Q: The target is a GRAM domain-containing protein from Pseudoalteromonas, possibly just one domain of it: MTAPLTSHATIQIGAMRSDGQLSLNEQGLSFKPASKSLSLGVLKIALSEVSQVELCLAKGAGFMPISEQAMRVTLNTGKQYEFVLAEQESWVIAINNLLN

The starting nanobody, numbered sequentially, is: QVQLVESGGGLVQAGGSLRLSCAASGNIDSVHLVGWYRQTPGSQRELVATILLNKKRKAGNTNYVDSVKGRFTISGDNAKNTVYLQMSSLKPEDTAVYYCNLVQYDISLGKFLSYWGQGTQVTVSS

Here is the predicted structure of the unmutated complex.
């Protein structure tokens, strides 16, 4: 099993962004926002809920890119979360290894 | 541990096509990220395209830099441990040495490792 990961990250939902801490362990992903202003709370995603994790282009407010790359997590329901963080490739690899 | 060999480069006229191959050998994990990079003399290597590969699940998530979108296609063959870059509508500014990169988790070292090939020259004449 890969070692647990933690990193500062920005979660993106449409045009909205929230900075916080993203963690990965054998149970899944956890995102703790740095600020409660977006009413996100602590987001926990079990690995069993995840259908796909991929690299993608981050999109900003629908008309302006914020970052060149992001990690997109797609749930079994079709719901998607995008995270911008350091070493996104390593995170995508790590999560896909856990899903296998 | 992992060795990468690029091939398929050469001289081609503008508007032409080339297909590069990156053959990987050694201990290739089920999940690995392969990228094509290119470099001109006096410059840093720059990303061209990536593909996320997974031998256990159907995956093939690809990404391209803007300058090659619509002209280049990255693809993989997990059975052959080979990744391809199909280059079409080539321009003189695509002239460069093209390098293949593979990233995976190395269980014996307990960390992510990056491997590079030797490069293959692509020259596009006008």
């Amino acid at each position: 099993m890969t070692a647990p990961l933690t990193s500062h990250a920005t979660i993106q939902i449409g045009a909205m962004r929230s900075d916080g801490q993203l963690s990965l362990n054998e149970q899944g992903l956890s995102f703790k926002p740095a600020s409660k202003s977006l009413s996100l709370g602590v987001l926990k995603i079990a690995l069993s809920e995840v259908s796909q994790v991929e690299l993608c282009l981050a999109k900003g407010a629908g008309f302006m890119p914020i970052s060149e790359q992001a990690m997109r997590v797609t749930l079994n329901t079709g719901k998607q979360y995008e995270f911008v963080l350091a070493e996104q490739e390593s995170w995508v690899i790590a999560i896909n290894n856990l899903l296998n | 541990q992992v060795q990468l060999v690029e091939s398929g480069g050469g001289l081609v006229q503008a508007g032409g096509s080339l297909r590069l191959s990156c053959a990987a050998s050694g201990n290739i994990d089920s999940v690995h990220l392969v990228g094509w990079y290119r470099q001109t003399p006096g410059s840093q290597r720059e990303l061209v395209a990536t593909i996320l590969l997974n031998k256990k699940r159907k995956a093939g998530n690809t990404n391209y830099v803007d300058s090659v979108k619509g002209r280049f296609t990255i693809s993989g063959d997990n059975a052959k441990n080979t990744v391809y870059l199909q280059m079409s509508s080539l321009k003189p500014e695509d002239t460069a040495v093209y390098y293949c990169n593979l990233v995976q988790y190395d269980i014996s070292l307990g960390k992510f490792l990056s491997y590079w090939g030797q490069g293959t020259q692509v020259t596009v004449s006008s």

A: All structures and binding effects here are computed predictions, not experimental measurements.

Q: True or false: V103I with I107P boosts predicted affinity.

A: True, by a large margin. In the binder's CDR3, Val103 rests on the target's helical Ile93, and the longer isoleucine also reaches Glu89. Position 107 makes no lasting contact, though proline may stiffen the loop, so either mutation could be responsible. The binder's Arg57 also settles against the target's Asn100. This variant becomes the running best.

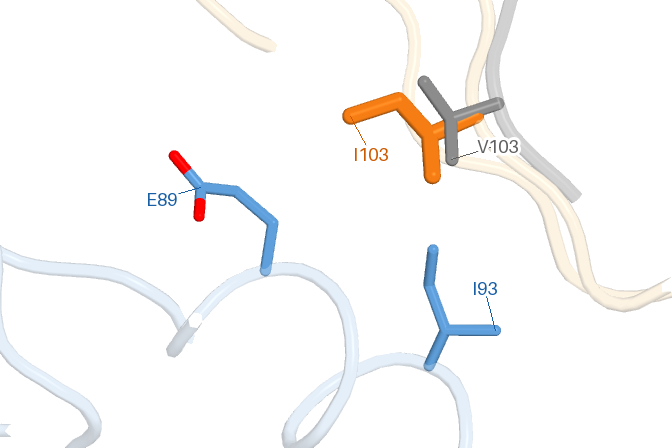
V103I beside target Glu89 and Ile93, with the old side chain gray, the new one orange and target residues blue. Dashes in these pictures mark polar contacts in a single prediction; the text goes by what most predictions agree on, which may be fewer bonds.

Q: In what direction, if any, do D29P and Q104W move predicted binding?

A: Sharply downward, leaving no reliable pose. Asp29 in CDR1 only grazes the target's Asn97, and Gln104 in CDR3 its Ile93. Such light contacts explain little, though rigid proline or bulky tryptophan might distort the loops.

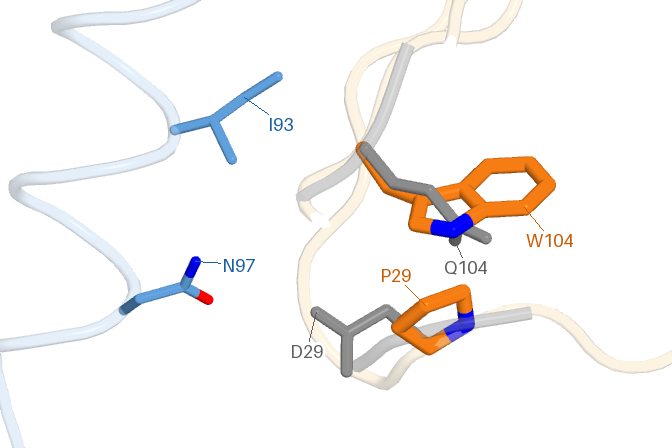
Q104W and D29P with target Ile93 and Asn97.

Q: Do L52Q and Y105F leave the target held more firmly than the running best does, as modelled?

A: No, far less firmly, and the placement becomes uncertain. Leu52 in CDR2 lies against the target's Val92, a hydrophobic partner that polar glutamine probably suits poorly. Tyr105 in CDR3, which brushes the target's N-terminus and helix, loses its hydroxyl too, so the cause is unresolved.

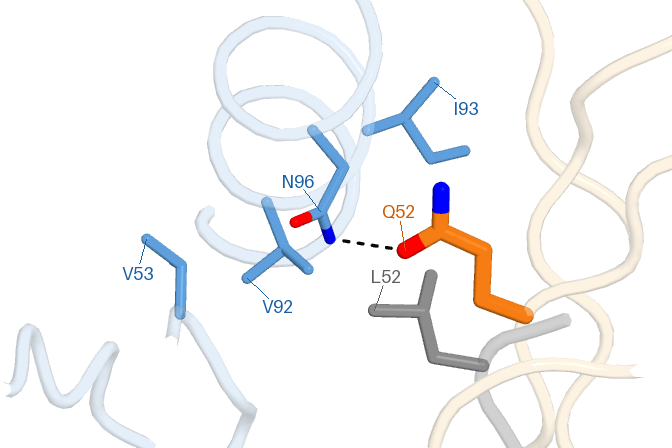
L52Q with target Val53, Val92, Ile93 and Asn96.

Q: Is predicted binding better after I103R and K111E, or not?

A: Better, yes, and both are carried forward. Arg103 touches the target's Glu89 and Ile93 more lightly than isoleucine does, and position 111 in CDR3 has no steady partner either way. A positive charge near Glu89 may help, but the contacts alone don't explain the gain.

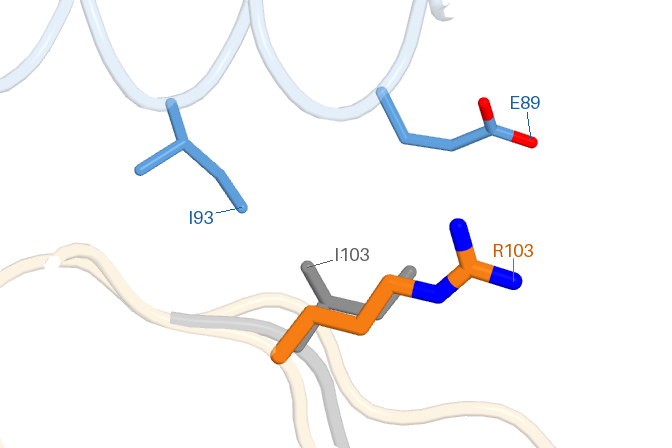
I103R next to target Glu89 and Ile93.

Q: Is a variant with K58G and R103V expected to bind more tightly or more loosely?

A: More loosely. Val103 sits on the target's Ile93 but falls short of Glu89. Position 58 in CDR2 has no stable contact, yet glycine might loosen that loop: neighboring Arg57 stops packing against the target's Leu99 and Asn100. The binder's Asn61 also loses its hydrogen bond to the target's Glu54.

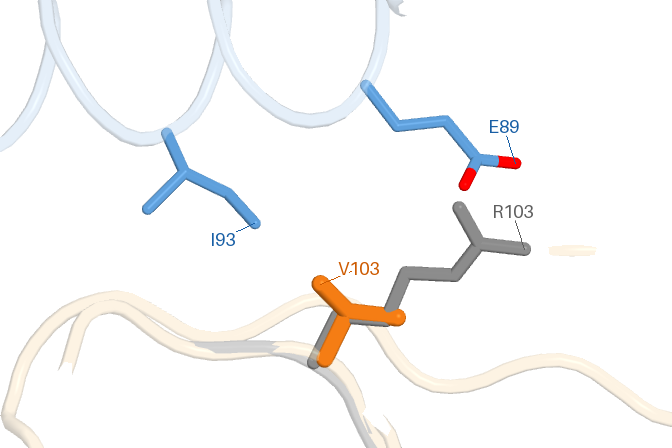
R103V with target Glu89 and Ile93.

Q: True or false: N54F with Y105T raises computed affinity.

A: False; it drops steeply. Asn54 in CDR2 hydrogen-bonds to the target's Asn100, which phenylalanine's ring cannot do; it leans on Asn96 instead. Thr105 bonds to the target's Asn97 but gives up tyrosine's packing on Met1 and Thr2. The binder's Lys56 and Arg57 also slip off the target's C-terminal end, suggesting a weakened grip at both termini.

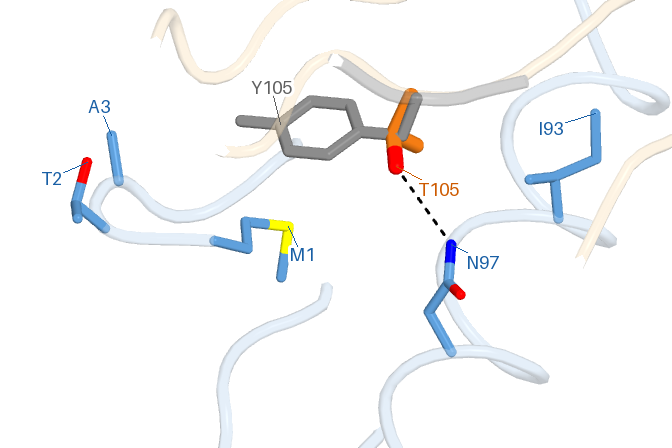
Y105T among target Met1, Thr2, Ala3, Ile93 and Asn97.

Q: Which way do Q104W and P107I shift predicted binding?

A: Far downward. Trp104 skims the target's Ile93 just as glutamine does, and position 107 trades a faint touch on Met1 for one on Thr2. The losses are elsewhere in CDR3, where Tyr105 leaves the target's Thr2 and Phe112 leaves Ala94. Added bulk or the missing proline may reshape the loop.

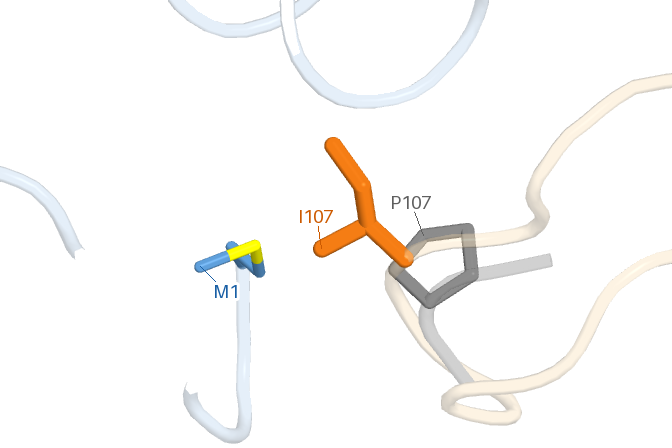
P107I near target Met1.

Q: I'm curious whether L33D and F112T give a firmer modelled hold.

A: No, a much weaker one, with no dependable pose. Leu33 in CDR1 covers the target's Leu55, Glu89 and Ile93, while Phe112 in CDR3 covers Ser90, Ile93 and Ala94. Both hydrophobic side chains become small and polar, and aspartate would bring negative charge beside Glu89. Either change could plausibly undo the interface.

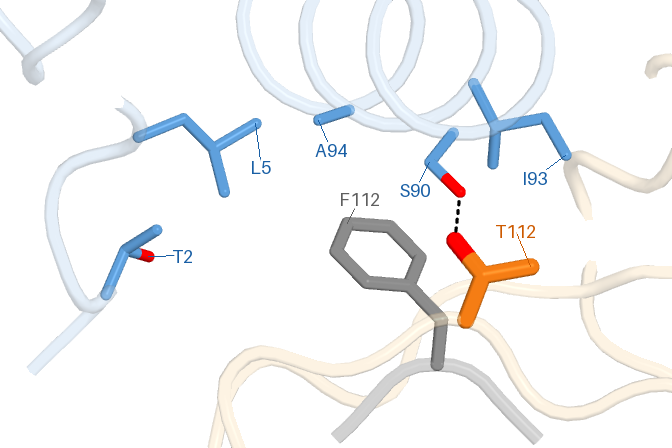
F112T with target Thr2, Leu5, Ser90, Ile93 and Ala94.

Q: Is computed binding better after N54Y and K56Q?

A: No, it's far worse, and no convincing complex emerges. Both CDR2 residues normally meet the target's Asn100, Asn54 through a hydrogen bond and Lys56 through packing. As with phenylalanine earlier, a ring at 54 may fit this polar spot badly, though neither ring is tested alone.

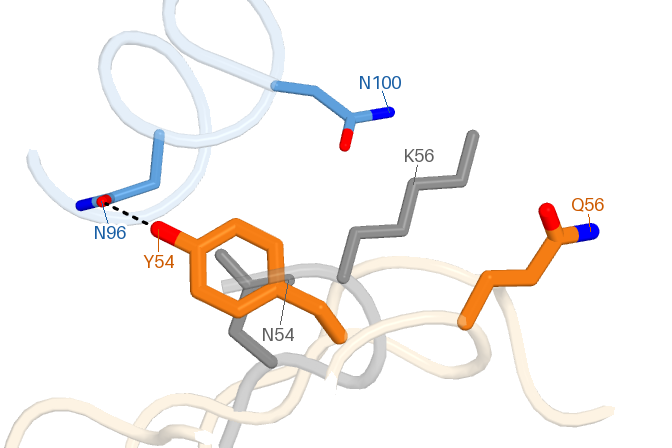
N54Y and K56Q beside target Asn96 and Asn100.

Q: Do D29S and V31Q make predicted binding tighter or looser?

A: Much looser, without a trustworthy pose. Val31 in CDR1 nestles against Ile93, Asn96 and Asn97 on the target's helix, whereas Asp29 merely brushes Asn97. That makes the longer, polar glutamine the likelier culprit.

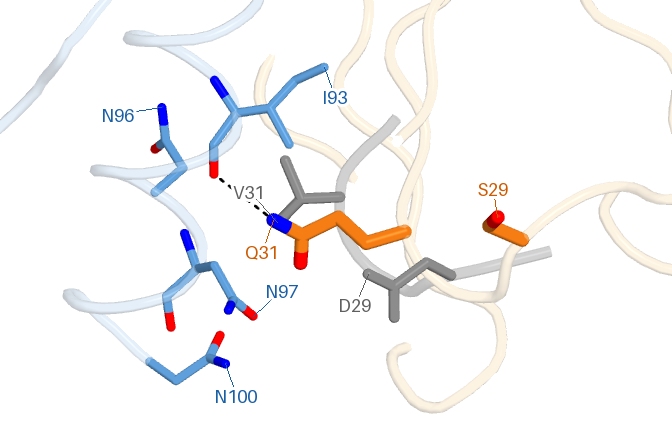
V31Q and D29S with target Ile93, Asn96, Asn97 and Asn100.

Q: True or false: R57H with R103N increases predicted affinity.

A: False; it falls a long way. Arg57 in CDR2 hydrogen-bonds to the backbone of the target's Ser51 and lies along Leu99 and Asn100. Histidine, probably too short for that span, only grazes Asn100. Asn103 packs against the target's Glu89 but carries no charge. Some contacts form elsewhere, while the binder's Val31 and Leu52 lose their hydrophobic partners on the helix.

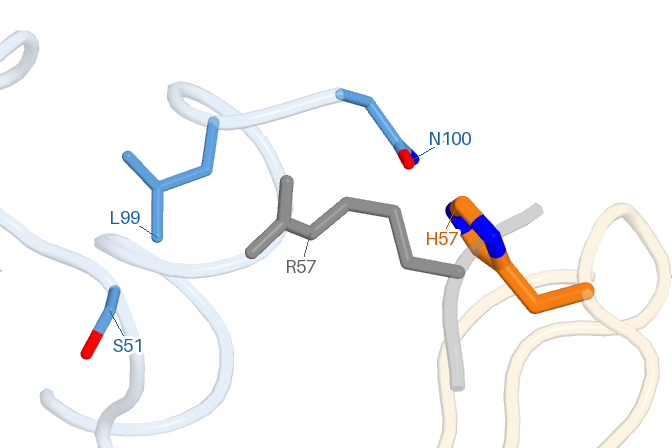
R57H with target Ser51, Leu99 and Asn100.

Q: In what direction do D29Q and V31N take modelled binding?

A: Steeply downward, with no settled pose. Asparagine is close to valine in size, so this hints that polarity at 31 spoils the packing against the target's Ile93. The change at peripheral Asp29 may also contribute.

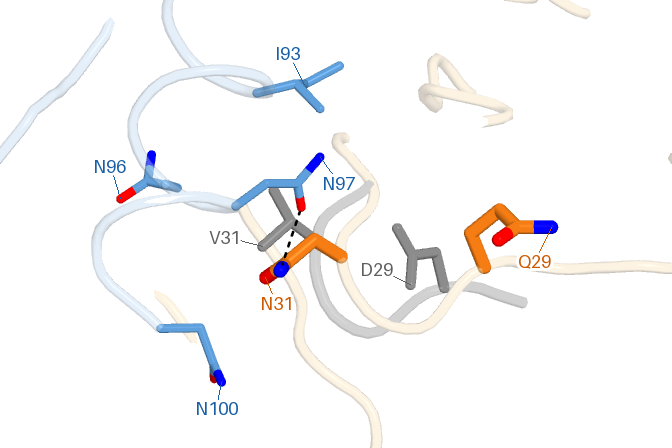
V31N and D29Q near target Ile93, Asn96, Asn97 and Asn100.

Q: With K56R and F112G, is the target predicted to be held more firmly?

A: No, less firmly. Arg56 loses lysine's contact with the target's Asn100, and the binder's Asn54 loses its bond there. Gly112 has no ring to cover the helix and only skims Ser90. The binder's Tyr105 moves from the target's Thr2 onto Leu5, Ser90 and Ile93, perhaps partly filling the vacancy.

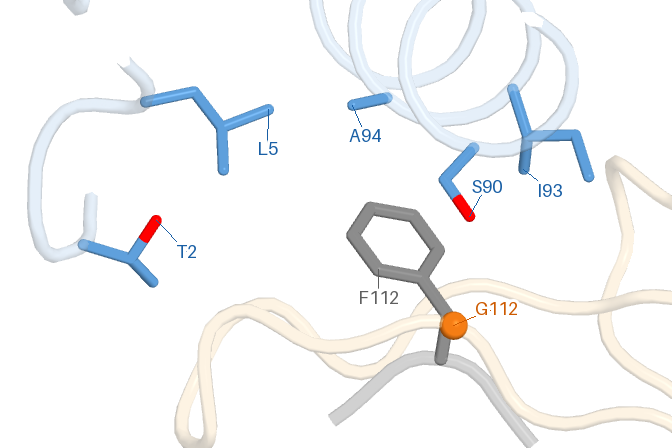
F112G among target Thr2, Leu5, Ser90, Ile93 and Ala94.

Q: Is predicted binding better after V31F and F112S, or not?

A: It's much worse, and the binder has no clear placement. Valine and phenylalanine at these positions both press on the target's Ile93. Phenylalanine at 31 stays hydrophobic but may be too large, while serine at 112 removes a broad nonpolar surface.

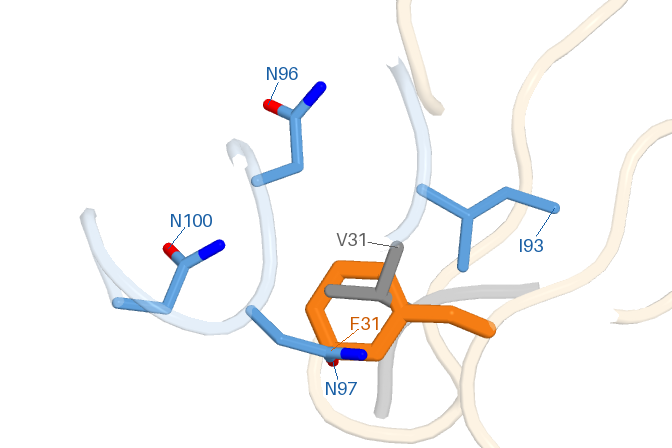
V31F with target Ile93, Asn96, Asn97 and Asn100.

Q: Is the D29G and S114R variant expected to bind more tightly or more loosely?

A: Neither; it binds about as well in the model, so the running best stays. Gly29 drops a marginal contact with the target's Asn97, and position 114 in CDR3 has no steady partner before or after. Asp29 looks dispensable, which strengthens the suspicion about Val31 in the earlier pairs.

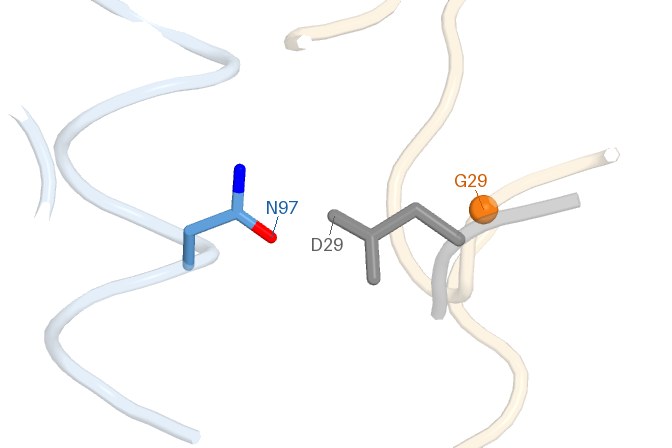
D29G near target Asn97.

Q: True or false: R57N with Q104Y lifts computed affinity.

A: False; it declines greatly. Like histidine, Asn57 misses the target's Ser51 and Leu99 and scarcely reaches Asn100. The binder's Asn54 and Lys56 let go of Asn100 too. Tyr104 only brushes the target's Ile93, as glutamine does. Arginine's reach seems important, although every variant with a ring at 104 also fares badly.

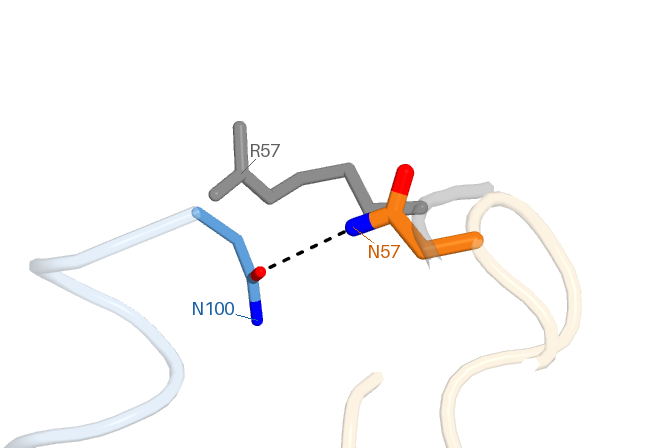
R57N near target Asn100, with the old binder laid onto the new pose.

Q: Which way, if any, do L53I and K58N move predicted binding?

A: Upward, making this the running best. Neither CDR2 position touches the target steadily, before or after, so the effect is presumably indirect, through loop shape. The binder's Leu47 now meets the target's Gln69, Thr50 meets Leu55, and Asn54 gains a hydrogen bond to Asn96. In exchange, Arg57 leaves Asn100, and Asn61 loses its bonds to the target's Glu54 and Leu55.

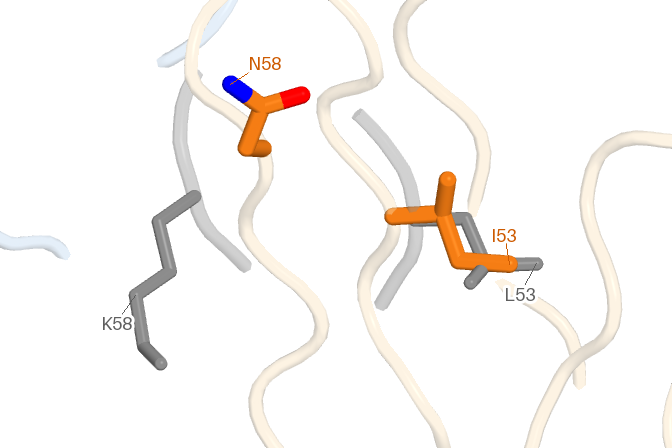
L53I and K58N, with no target residue close enough to be drawn.

Q: Do T50Y and K56N give a firmer predicted hold than the running best?

A: No, a far weaker one. Tyr50 in CDR2 keeps threonine's packing on the target's Leu55 and adds backbone hydrogen bonds to Leu55 and Cys56, while Asn56 still contacts Asn100. But the binder's Leu33 loses Ile93, Leu47 loses Gln69 and Asn63 stops packing on Leu55. The larger ring may wedge its neighbors away, outweighing the new bonds.

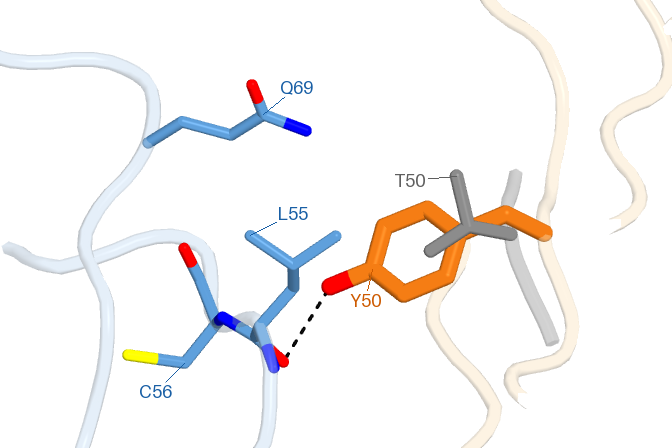
T50Y with target Leu55, Cys56 and Gln69.

Q: Which design is best overall?

A: The one carrying L53I, K58N, V103R, I107P and K111E. It has a confidently modelled interface and is predicted to bind far better than the start. Its sequence is: QVQLVESGGGLVQAGGSLRLSCAASGNIDSVHLVGWYRQTPGSQRELVATILINKKRNAGNTNYVDSVKGRFTISGDNAKNTVYLQMSSLKPEDTAVYYCNLRQYDPSLGEFLSYWGQGTQVTVSS

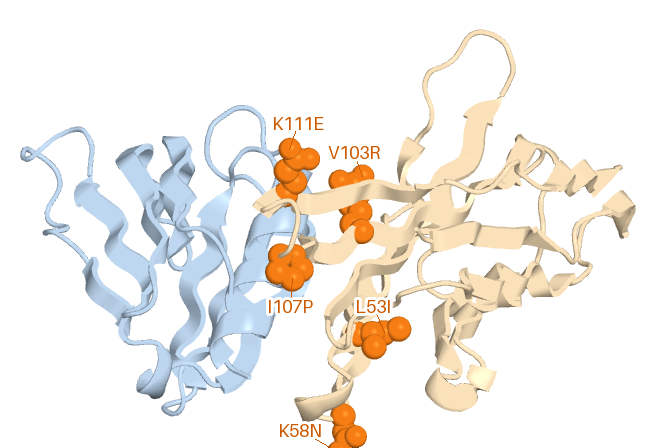
The whole final complex, with the target pale blue, the binder pale orange and side chains that differ from the start as orange spheres.

Q: What does this target want from a binder?

A: The predictions favor hydrophobic cover for the target's helix around Val92 and Ile93: compact Val31, aliphatic Leu33 and Leu52, and aromatic Phe112. At the helix's end they favor Asn54 bonding to Asn96 and Asn100, Lys56 beside Asn100, and long Arg57 reaching Leu99 and the Ser51 backbone. Arginine suits 103, near the target's Glu89, and Tyr105 holds its N-terminus.

Along the target's strands, the binder's small Thr50 and framework Leu47, Asn61 and Asn63 cover Glu54 to Cys56 and Gln69, while its Asp66 forms a salt bridge with Lys59. Positions with little or no contact also deserve attention, since every improving variant changes at least one.

Because the mutations come in pairs, individual preferences remain inferences. Still, the predictions argue against polar replacements at 31, 33, 52 and 112, shorter side chains at 57, and bulky rings at 31, 50, 54 and 104.